# Antibody changes at the surface of a bacterial NifU domain

The target is a bacterial protein containing a NifU C-terminal domain, a family associated with iron-sulfur cluster assembly.

Target sequence: MTQAWDDLPPTREAVESWLDQIRPALVADGGNVELNVVDRDGTVRIALEGACTDCPTRLATLRPGIEEPLREALAGIPAVIAVDS

The binder is an antibody Fv with heavy (HC) and light (LC) chains.

Starting sequences: VH: DVQLQESGPSLVKPSQTLSLTCSVTGDSIRRQKWSWIRKFPGNRLEYMGYVFNDENKYYNPSLKSRISITRDTSKNQYYLDLNSVTTEDTATYYCANSQGDYWGQGTLVTVSA VL: DIVLTQSPATLSVTPGNSVSLSCRASQSVRFFLHWYQQKSHESPRLLIKFRALLESGIPSRFSGSGSGTDFTLSINSVETEDFGMYFCQQGLSRPSTFGGGTKLEIK

Modelled complex:
């Protein structure tokens, strides 16, 4: 075997568990998040709720507020994508 | 549950490479990011970096030219190499998972001529 | 780098009394602020994640509060096992950084 891929994408349960840890803080700050799906390649699809529903600032919330911390906490996530609710 | 244990030399001479091993039991290292943190005399903590795989690593810019963090999934271990050490690298070195739930007990490394 | 400033550096307290420890960030870390306890000759122990989430197994006398740059760890009715160092950590901006610590000691 000349090259082996040893890495595992996260399970839906691992992603949901991490999101549950931040939900109280998100709710206290006027927002929320719902997990839509974790793709087979590890891409996480979420719906953002609250604070910025018609959101020119939605990317500012998603990327530094959820995507980067989620990808720091869990391995194997190539992207986090916001979907419309 | 998950346990981490650091091992390696307690004394390293200036200009040498400091090499430490973290042995992980109770879970596969393939599932998480694994970090090194050090605590200097005077209680200052510094996050050094993490490894997940060859394409997903992070090194603190203060250390980037000197630090390497690697892993061996068959041994369930990950490693710290810190090149060209000086006495300012004297610290207690901890391995930890990147979420901070599990820490090794720490190993004091003294850099002294 | 985001600088976290903890105050006071040392806090002397009689067991049974309550205390608050401060952590202030040089820029907003939103709610990505975590607290650790470290007793002599031990590794850090995570107490609180994400400003206020109490870790499993941590006594309910510990609580966290704050906003973007100004955070507080509160300990109601300090017990003898609570003496030691307390560190805050921000996890929003790379590199992750720690405060300089507050030593909680018996009065």
């Amino acid at each position: 075997m000349t090259q082996a891929w040893d890495d595992l994408p996260p399970t839906r349960e691992a992603v949901e568990s991490w999101l549950d840890q931040i939900r109280p803080a998100l709710v206290a700050d006027g927002g929320n998040v719902e997990l839509n799906v974790v793709d087979r390649d590890g891409t996480v699809r979420i719906a953002l709720e609250g604070a910025c529903t018609d959101c020119p600032t939605r990317l500012a919330t998603l990327r530094p507020g959820i995507e980067e911390p989620l990808r720091e906490a869990l391995a194997g996530i190539p992207a986090v994508i916001a979907v419309d609710s | 549950d998950v346990q981490l244990q650091e091992s390696g030399p307690s004394l390293v001479k200036p200009s040498q490479t400091l090499s430490l091993t973290c042995s992980v039991t109770g879970d596969s290292i393939r599932r998480q990011k694994w970090s090194w943190i050090r605590k200097f005399p005077g209680n200052r903590l510094e996050y050094m970096g993490y490894v997940f795989n060859d394409e997903n690593k992070y090194y603190n810019p203060s250390l980037k030219s000197r630090i390497s963090i690697t892993r061996d999934t068959s041994k369930n271990q990950y490693y710290l190499d810190l090149n060209s050490v000086t006495t300012e690298d004297t610290a207690t070195y901890y391995c930890a998972n990147s979420q901070g739930d599990y820490w090794g007990q720490g190993t004091l490394v003294t850099v002294s001529a | 780098d985001i600088v976290l400033t903890q105050s006071p550096a040392t806090l002397s307290v009689t067991p049974g009394n309550s205390v608050s420890l401060s952590c202030r960030a040089s820029q907003s870390v939103r709610f990505f602020l975590h607290w650790y306890q470290q007793k002599s000759h031990e590794s850090p122990r995570l107490l609180i994640k994400f400003r206020a989430l109490l870790e499993s197994g941590i006594p309910s006398r510990f609580s966290g509060s704050g906003s973007g740059t100004d955070f507080t760890l509160s300990i109601n009715s300090v017990e003898t096992e609570d003496f030691g160092m307390y560190f805050c950590q921000q996890g929003l901006s790379r590199p992750s950084t720690f405060g300089g610590g507050t030593k909680l000691e018996i009065k």

The site is largely helical. In the starting complex, the HC faces the acidic D6 and D7 and the stretch from R71 to A75. The LC covers W18, Q21, I22, A25, L26 and D29, along with G65 and P69, and also reaches E72. Antibody residues always carry HC or LC here, and unprefixed residues belong to the target. Numbering is sequential along each chain.

All structures and effects on binding come from computational prediction, not from laboratory measurement. Each mutant is built on and compared with the reference, the best design up to that point.

## HC E55→R and HC S98→V

Predicted binding is improved by HC E55→R with HC S98→V. In CDR-H2, the glutamate has no lasting contact, whereas arginine forms a salt bridge with D7. In CDR-H3, serine grazes E72, and valine grazes A73 as well. HC Y50 gains packing and a hydrogen bond with E72, while HC R30 loses its packing against D6. Either change could be responsible, and both enter the reference.

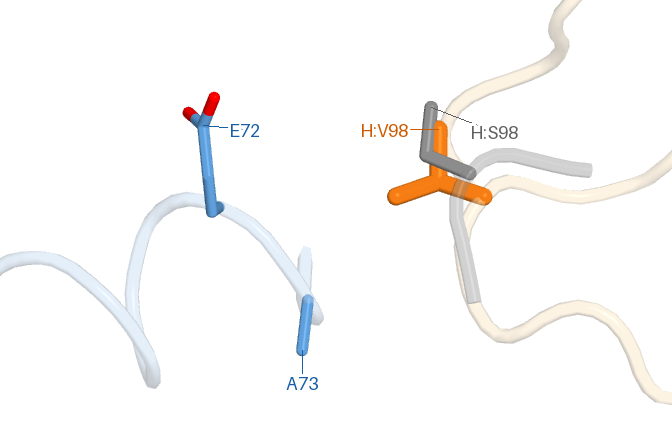
HC S98→V beside E72 and A73, with the old side chain gray, the new one orange and target residues blue. These views use one predicted model apiece and draw its polar contacts as dashes; the text follows the consensus of the predictions, so the two can differ.

## LC F50→Y and LC R94→V

Combining LC F50→Y with LC R94→V is expected to reduce affinity greatly. In the reference, the CDR-L2 phenylalanine lies against W18, Q21 and I22, and the CDR-L3 arginine pairs with E72. The mutant cannot be placed reliably. A hydroxyl on a largely nonpolar patch, the missing positive charge, or both may be the cause.

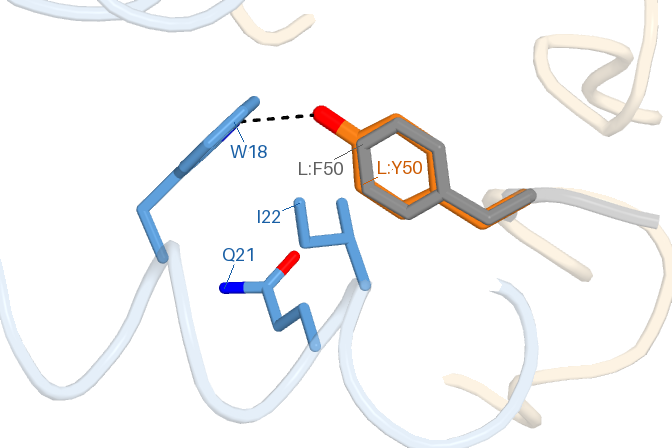
LC F50→Y with W18, Q21 and I22.

## HC R55→E and LC R30→L

The mutant carrying HC R55→E and LC R30→L ranks higher. Restoring glutamate gives up this position's salt bridge to D7, which is evidently dispensable here. In CDR-L1, an arginine that only brushes D29, P64 and G65 becomes a leucine resting against P64, and LC L92 now meets that proline too. Nonpolar packing is a plausible source of the gain, though it is not tested alone. Both changes are kept.

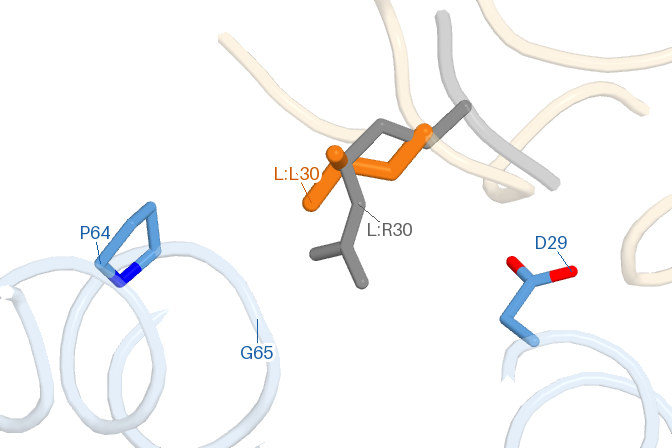
LC R30→L with D29, P64 and G65.

## LC L53→S and LC L92→W

Together, LC L53→S and LC L92→W are predicted to destabilize the complex strongly. The CDR-L2 serine keeps leucine's contact with Q21 and adds a hydrogen bond to its backbone. In CDR-L3, tryptophan lies against G65 instead of P64, and LC F32 loses its contact with W18. The bulky ring may disturb neighboring packing, but the effects cannot be separated.

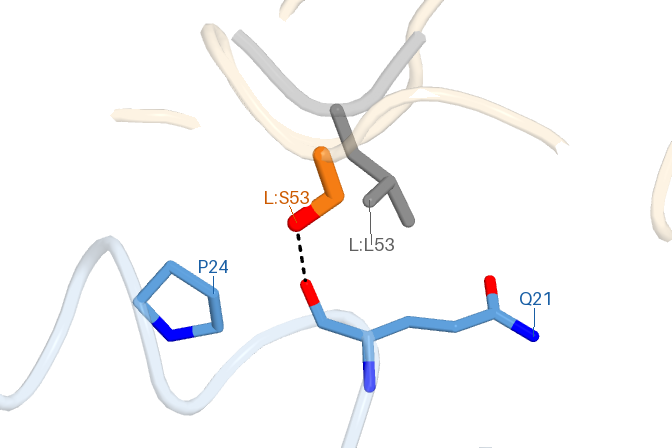
LC L53→S near Q21 and P24.

## HC Y50→H

HC Y50→H reduces predicted binding. The CDR-H2 tyrosine both lies against E72 and hydrogen-bonds to it, while the shorter histidine hardly reaches it. That lost contact may contribute to the decline.

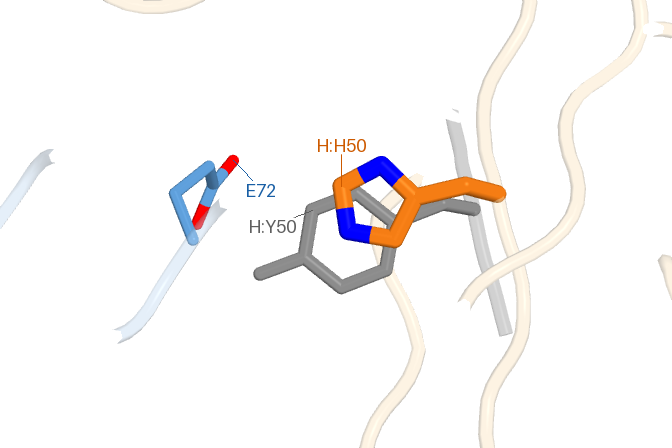
HC Y50→H beside E72.

## HC Q99→E and LC F50→L

With HC Q99→E and LC F50→L, the design ranks far lower. The CDR-H3 glutamine contacts A73 and hydrogen-bonds to its backbone, and glutamate cannot donate such a bond. Leucine lacks the flat ring that covers W18, Q21 and I22. Either loss could matter, and no dependable binding arrangement emerges.

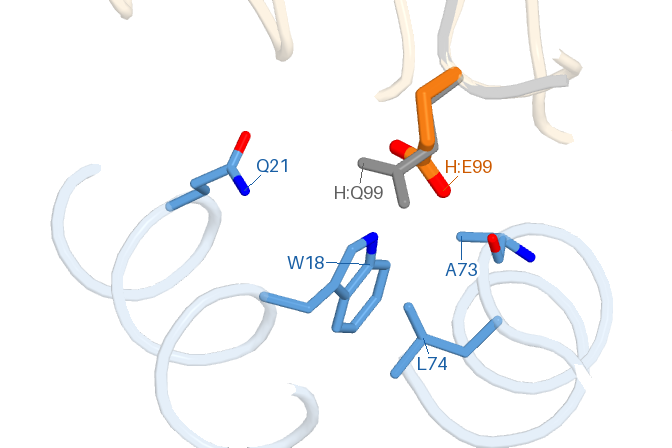
HC Q99→E, laid onto the reference pose, with W18, Q21, A73 and L74.

## HC Y50→D

Predicted binding is essentially unchanged by HC Y50→D. Aspartate gives up tyrosine's hydrogen bond and packing with E72, while the framework residue HC R71 gains a salt bridge to D6. This may compensate, so losing the tyrosine contact does not by itself decide the outcome. The reference keeps tyrosine.

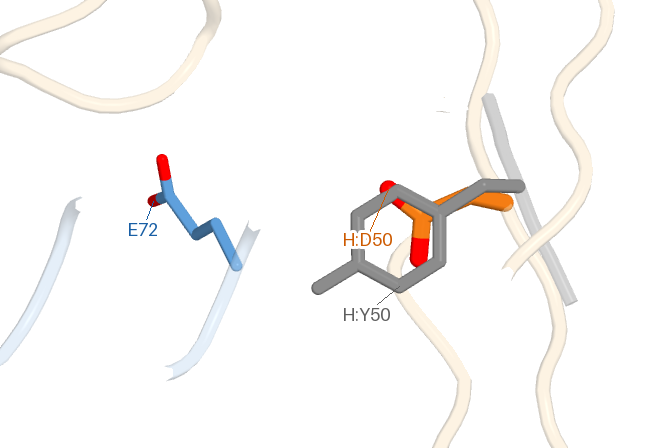
HC Y50→D beside E72.

## LC K49→N

LC K49→N is expected to reduce affinity. Both the framework lysine and the asparagine hydrogen-bond to Q21, so the contacts do not explain the difference. Lysine's reach or its positive charge near an acidic target may be what counts.

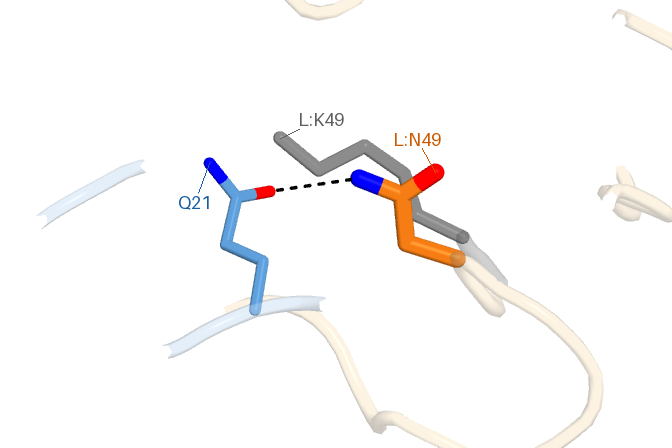
LC K49→N beside Q21.

## HC F52→Y and LC K49→S

Pairing HC F52→Y with LC K49→S sharply reduces predicted binding. The CDR-H2 phenylalanine sits against D7 and A75, where an added hydroxyl may not fit. Serine lacks the length and charge of the lysine that bonds to Q21. The mutant's position on the target is uncertain, so both explanations are tentative.

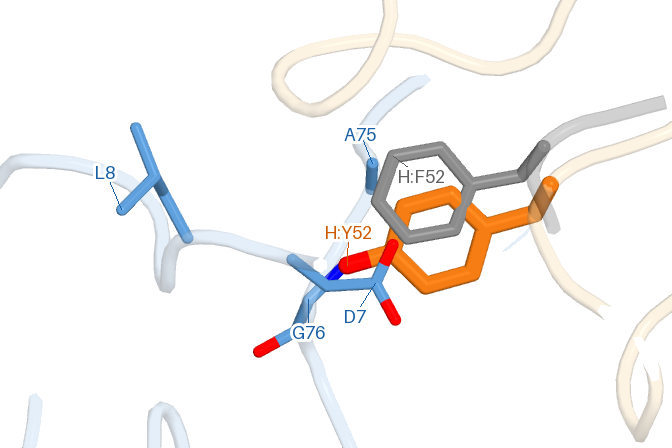
HC F52→Y with D7, L8, A75 and G76.

## HC Y50→I

HC Y50→I ranks far below the reference. Isoleucine only skims E72 and cannot replace tyrosine's hydrogen bond. In addition, HC F52 loses its packing with D7 and A75, and HC N53 loses its hydrogen bond to D7. Since aspartate is tolerated here, the large penalty probably reflects this wider disturbance of CDR-H2.

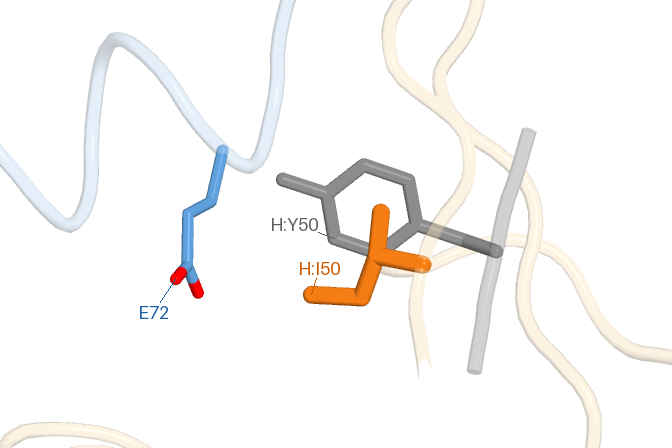
HC Y50→I beside E72.

## LC L53→N and LC G91→A

LC L53→N with LC G91→A leaves predicted binding about the same. Asparagine trades leucine's packing against Q21 for a hydrogen bond to its backbone. Neither glycine nor alanine in CDR-L3 holds a target contact. HC R30 gains contact with W5, while HC F52 loses D7 and LC L92 loses P64. These shifts appear to balance, and neither change is kept.

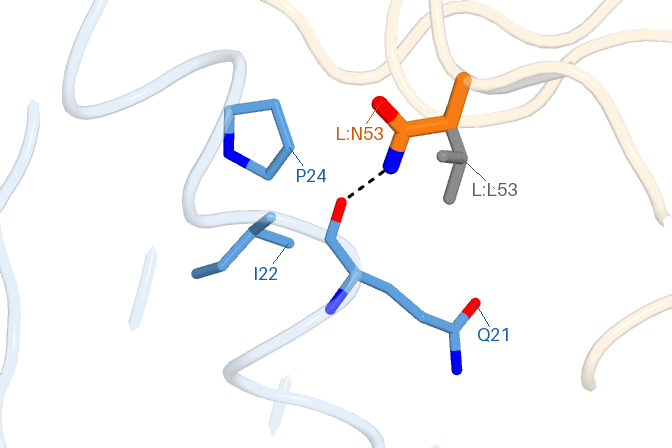
LC L53→N with Q21, I22 and P24.

## LC K49→Y and LC L92→Q

The combination of LC K49→Y and LC L92→Q is predicted to destabilize the complex severely. A bulky, neutral ring replaces the lysine bonded to Q21, and a polar amide replaces the leucine against P64. Either may suit its surroundings poorly, but the prediction offers no trustworthy pose to examine.

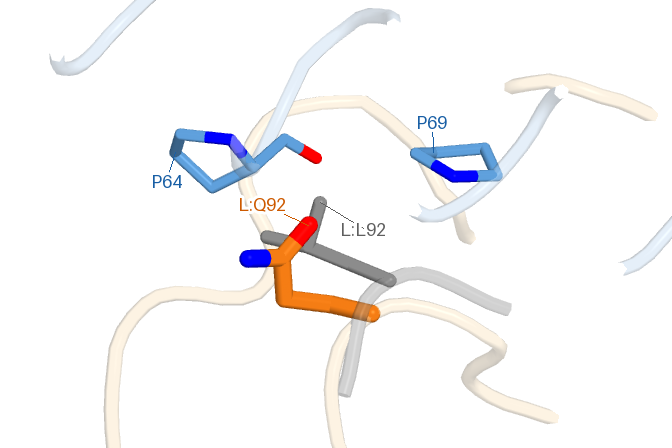
LC L92→Q near P64 and P69.

## LC K49→L and LC L92→D

A large drop in predicted binding follows LC K49→L with LC L92→D. Leucine cannot form lysine's hydrogen bond and makes only glancing contact with Q21. Aspartate loses the packing against P64 and finds no other steady partner. The pair also makes the antibody more negative, which may be unfavorable against this acidic target.

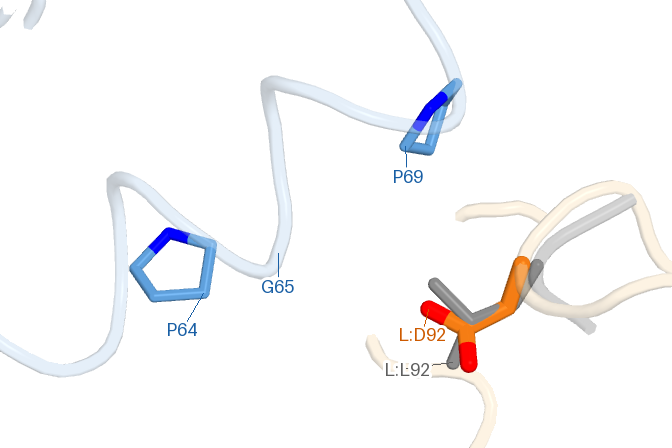
LC L92→D with P64, G65 and P69.

## HC Q32→F and LC K49→L

HC Q32→F together with LC K49→L ranks much lower. The CDR-H1 glutamine lightly touches A75, whereas phenylalanine makes no stable contact. Leucine again gives up the hydrogen bond to Q21. The antibody shifts on the target, and HC N53 loses its bond to D7. Removing the lysine is a recurring suspect, although the phenylalanine may contribute.

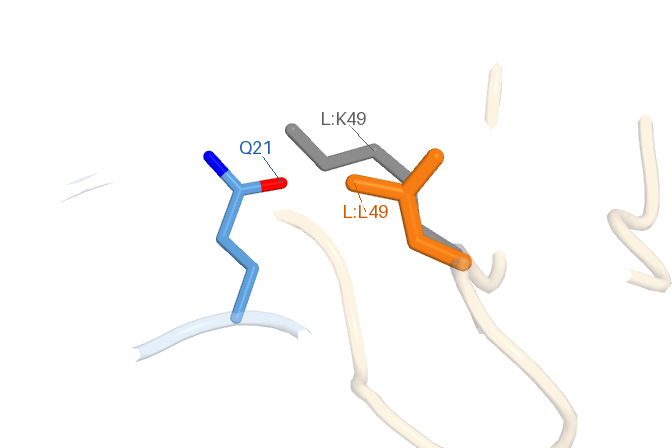
LC K49→L beside Q21.

## HC N56→Q

HC N56→Q is expected to enhance affinity. The CDR-H2 asparagine has no steady partner, but glutamine hydrogen-bonds to the backbone of G76 and I77. Its extra methylene probably brings the amide within reach of this loop. HC K33 also gains contact with L74, while LC L92 loses P64. This mutant becomes the reference.

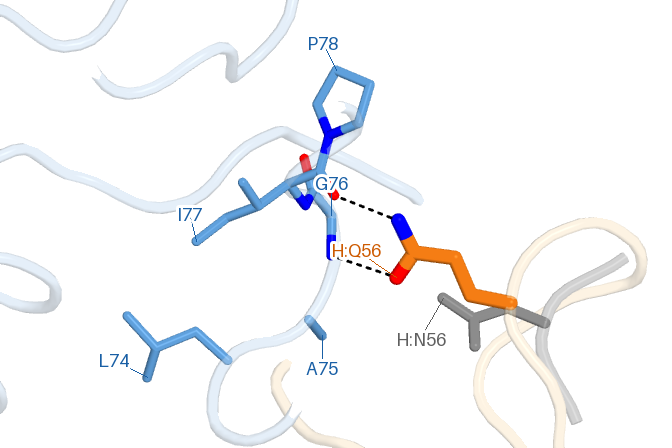
HC N56→Q with L74, A75, G76, I77 and P78.

## HC K33→E and LC G91→D

Predicted binding is greatly reduced by HC K33→E with LC G91→D. The CDR-H1 lysine hydrogen-bonds to the backbone of R71 and E72 and lies along E72, L74 and A75. Glutamate cannot donate those bonds and would place a negative charge near E72. Aspartate adds bulk and more charge where glycine has no steady contact. No convincing pose is found, and the cost cannot be assigned to one change.

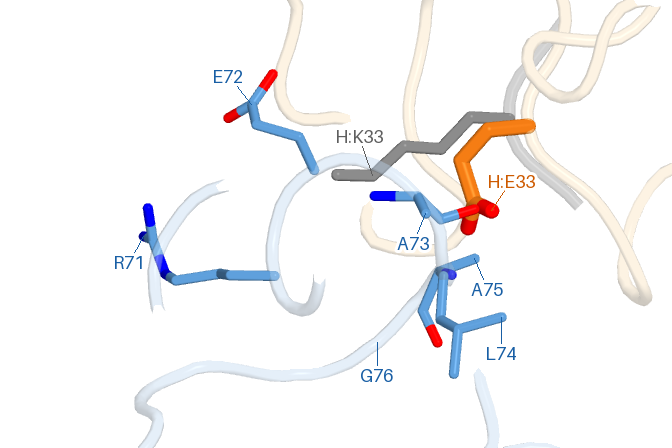
HC K33→E, laid onto the reference pose, with target residues R71 through G76.

## HC R31→L

HC R31→L ranks about level with the reference. The CDR-H1 arginine just brushes A75, and leucine brushes L8 and A75. Such marginal contacts seem to contribute little either way, and arginine stays.

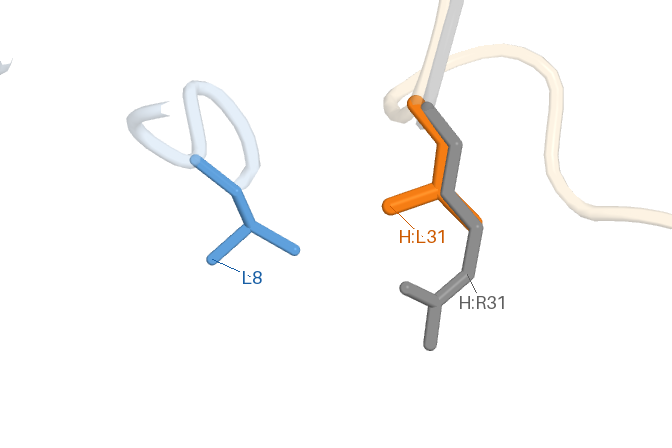
HC R31→L near L8.

## The resulting design

The best design carries HC N56→Q, HC S98→V and LC R30→L. It ranks far higher than the starting antibody, and its predicted interface is moderately confident.

Final sequences: VH: DVQLQESGPSLVKPSQTLSLTCSVTGDSIRRQKWSWIRKFPGNRLEYMGYVFNDEQKYYNPSLKSRISITRDTSKNQYYLDLNSVTTEDTATYYCANVQGDYWGQGTLVTVSA VL: DIVLTQSPATLSVTPGNSVSLSCRASQSVLFFLHWYQQKSHESPRLLIKFRALLESGIPSRFSGSGSGTDFTLSINSVETEDFGMYFCQQGLSRPSTFGGGTKLEIK

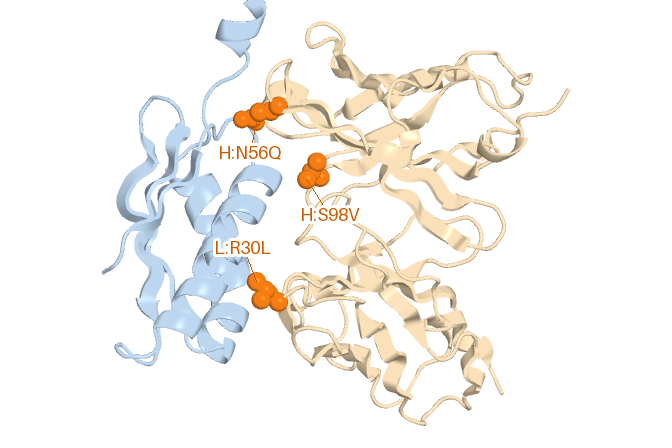
The whole final complex, with the target pale blue, the binder pale orange and side chains that differ from the start as orange spheres.

## What this target wants from a binder

The predictions favor positive and hydrogen-bonding side chains opposite the target's acidic residues. HC R30 and HC T73 meet D6, HC N53 and HC R71 meet D7, LC R51 pairs with D29, and LC R94 and HC Y50 engage E72. Exposed target backbone suits donors with enough reach, as with HC K33 at R71 and E72 and HC Q56 at G76 and I77. Of the retained changes, only that glutamine shows its benefit in isolation.

The nonpolar surfaces are covered by phenylalanines: LC F31 over I22, A25 and L26, LC F32 over W18, G65 and P69, LC F50 over W18, Q21 and I22, and HC F52 around A75. Leucine at LC 30 and valine at HC 98 each arrive in a higher-ranking pair.

The predictions argue for keeping LC K49 beside Q21, since every mutant lacking it ranks lower, and against histidine or isoleucine at HC 50. Replacing HC K33, HC F52, HC Q99, LC F50, LC L92 or LC R94 also looks risky, though that evidence comes only from paired changes. HC 31 appears more permissive, and LC 53 accepts asparagine alongside LC G91→A.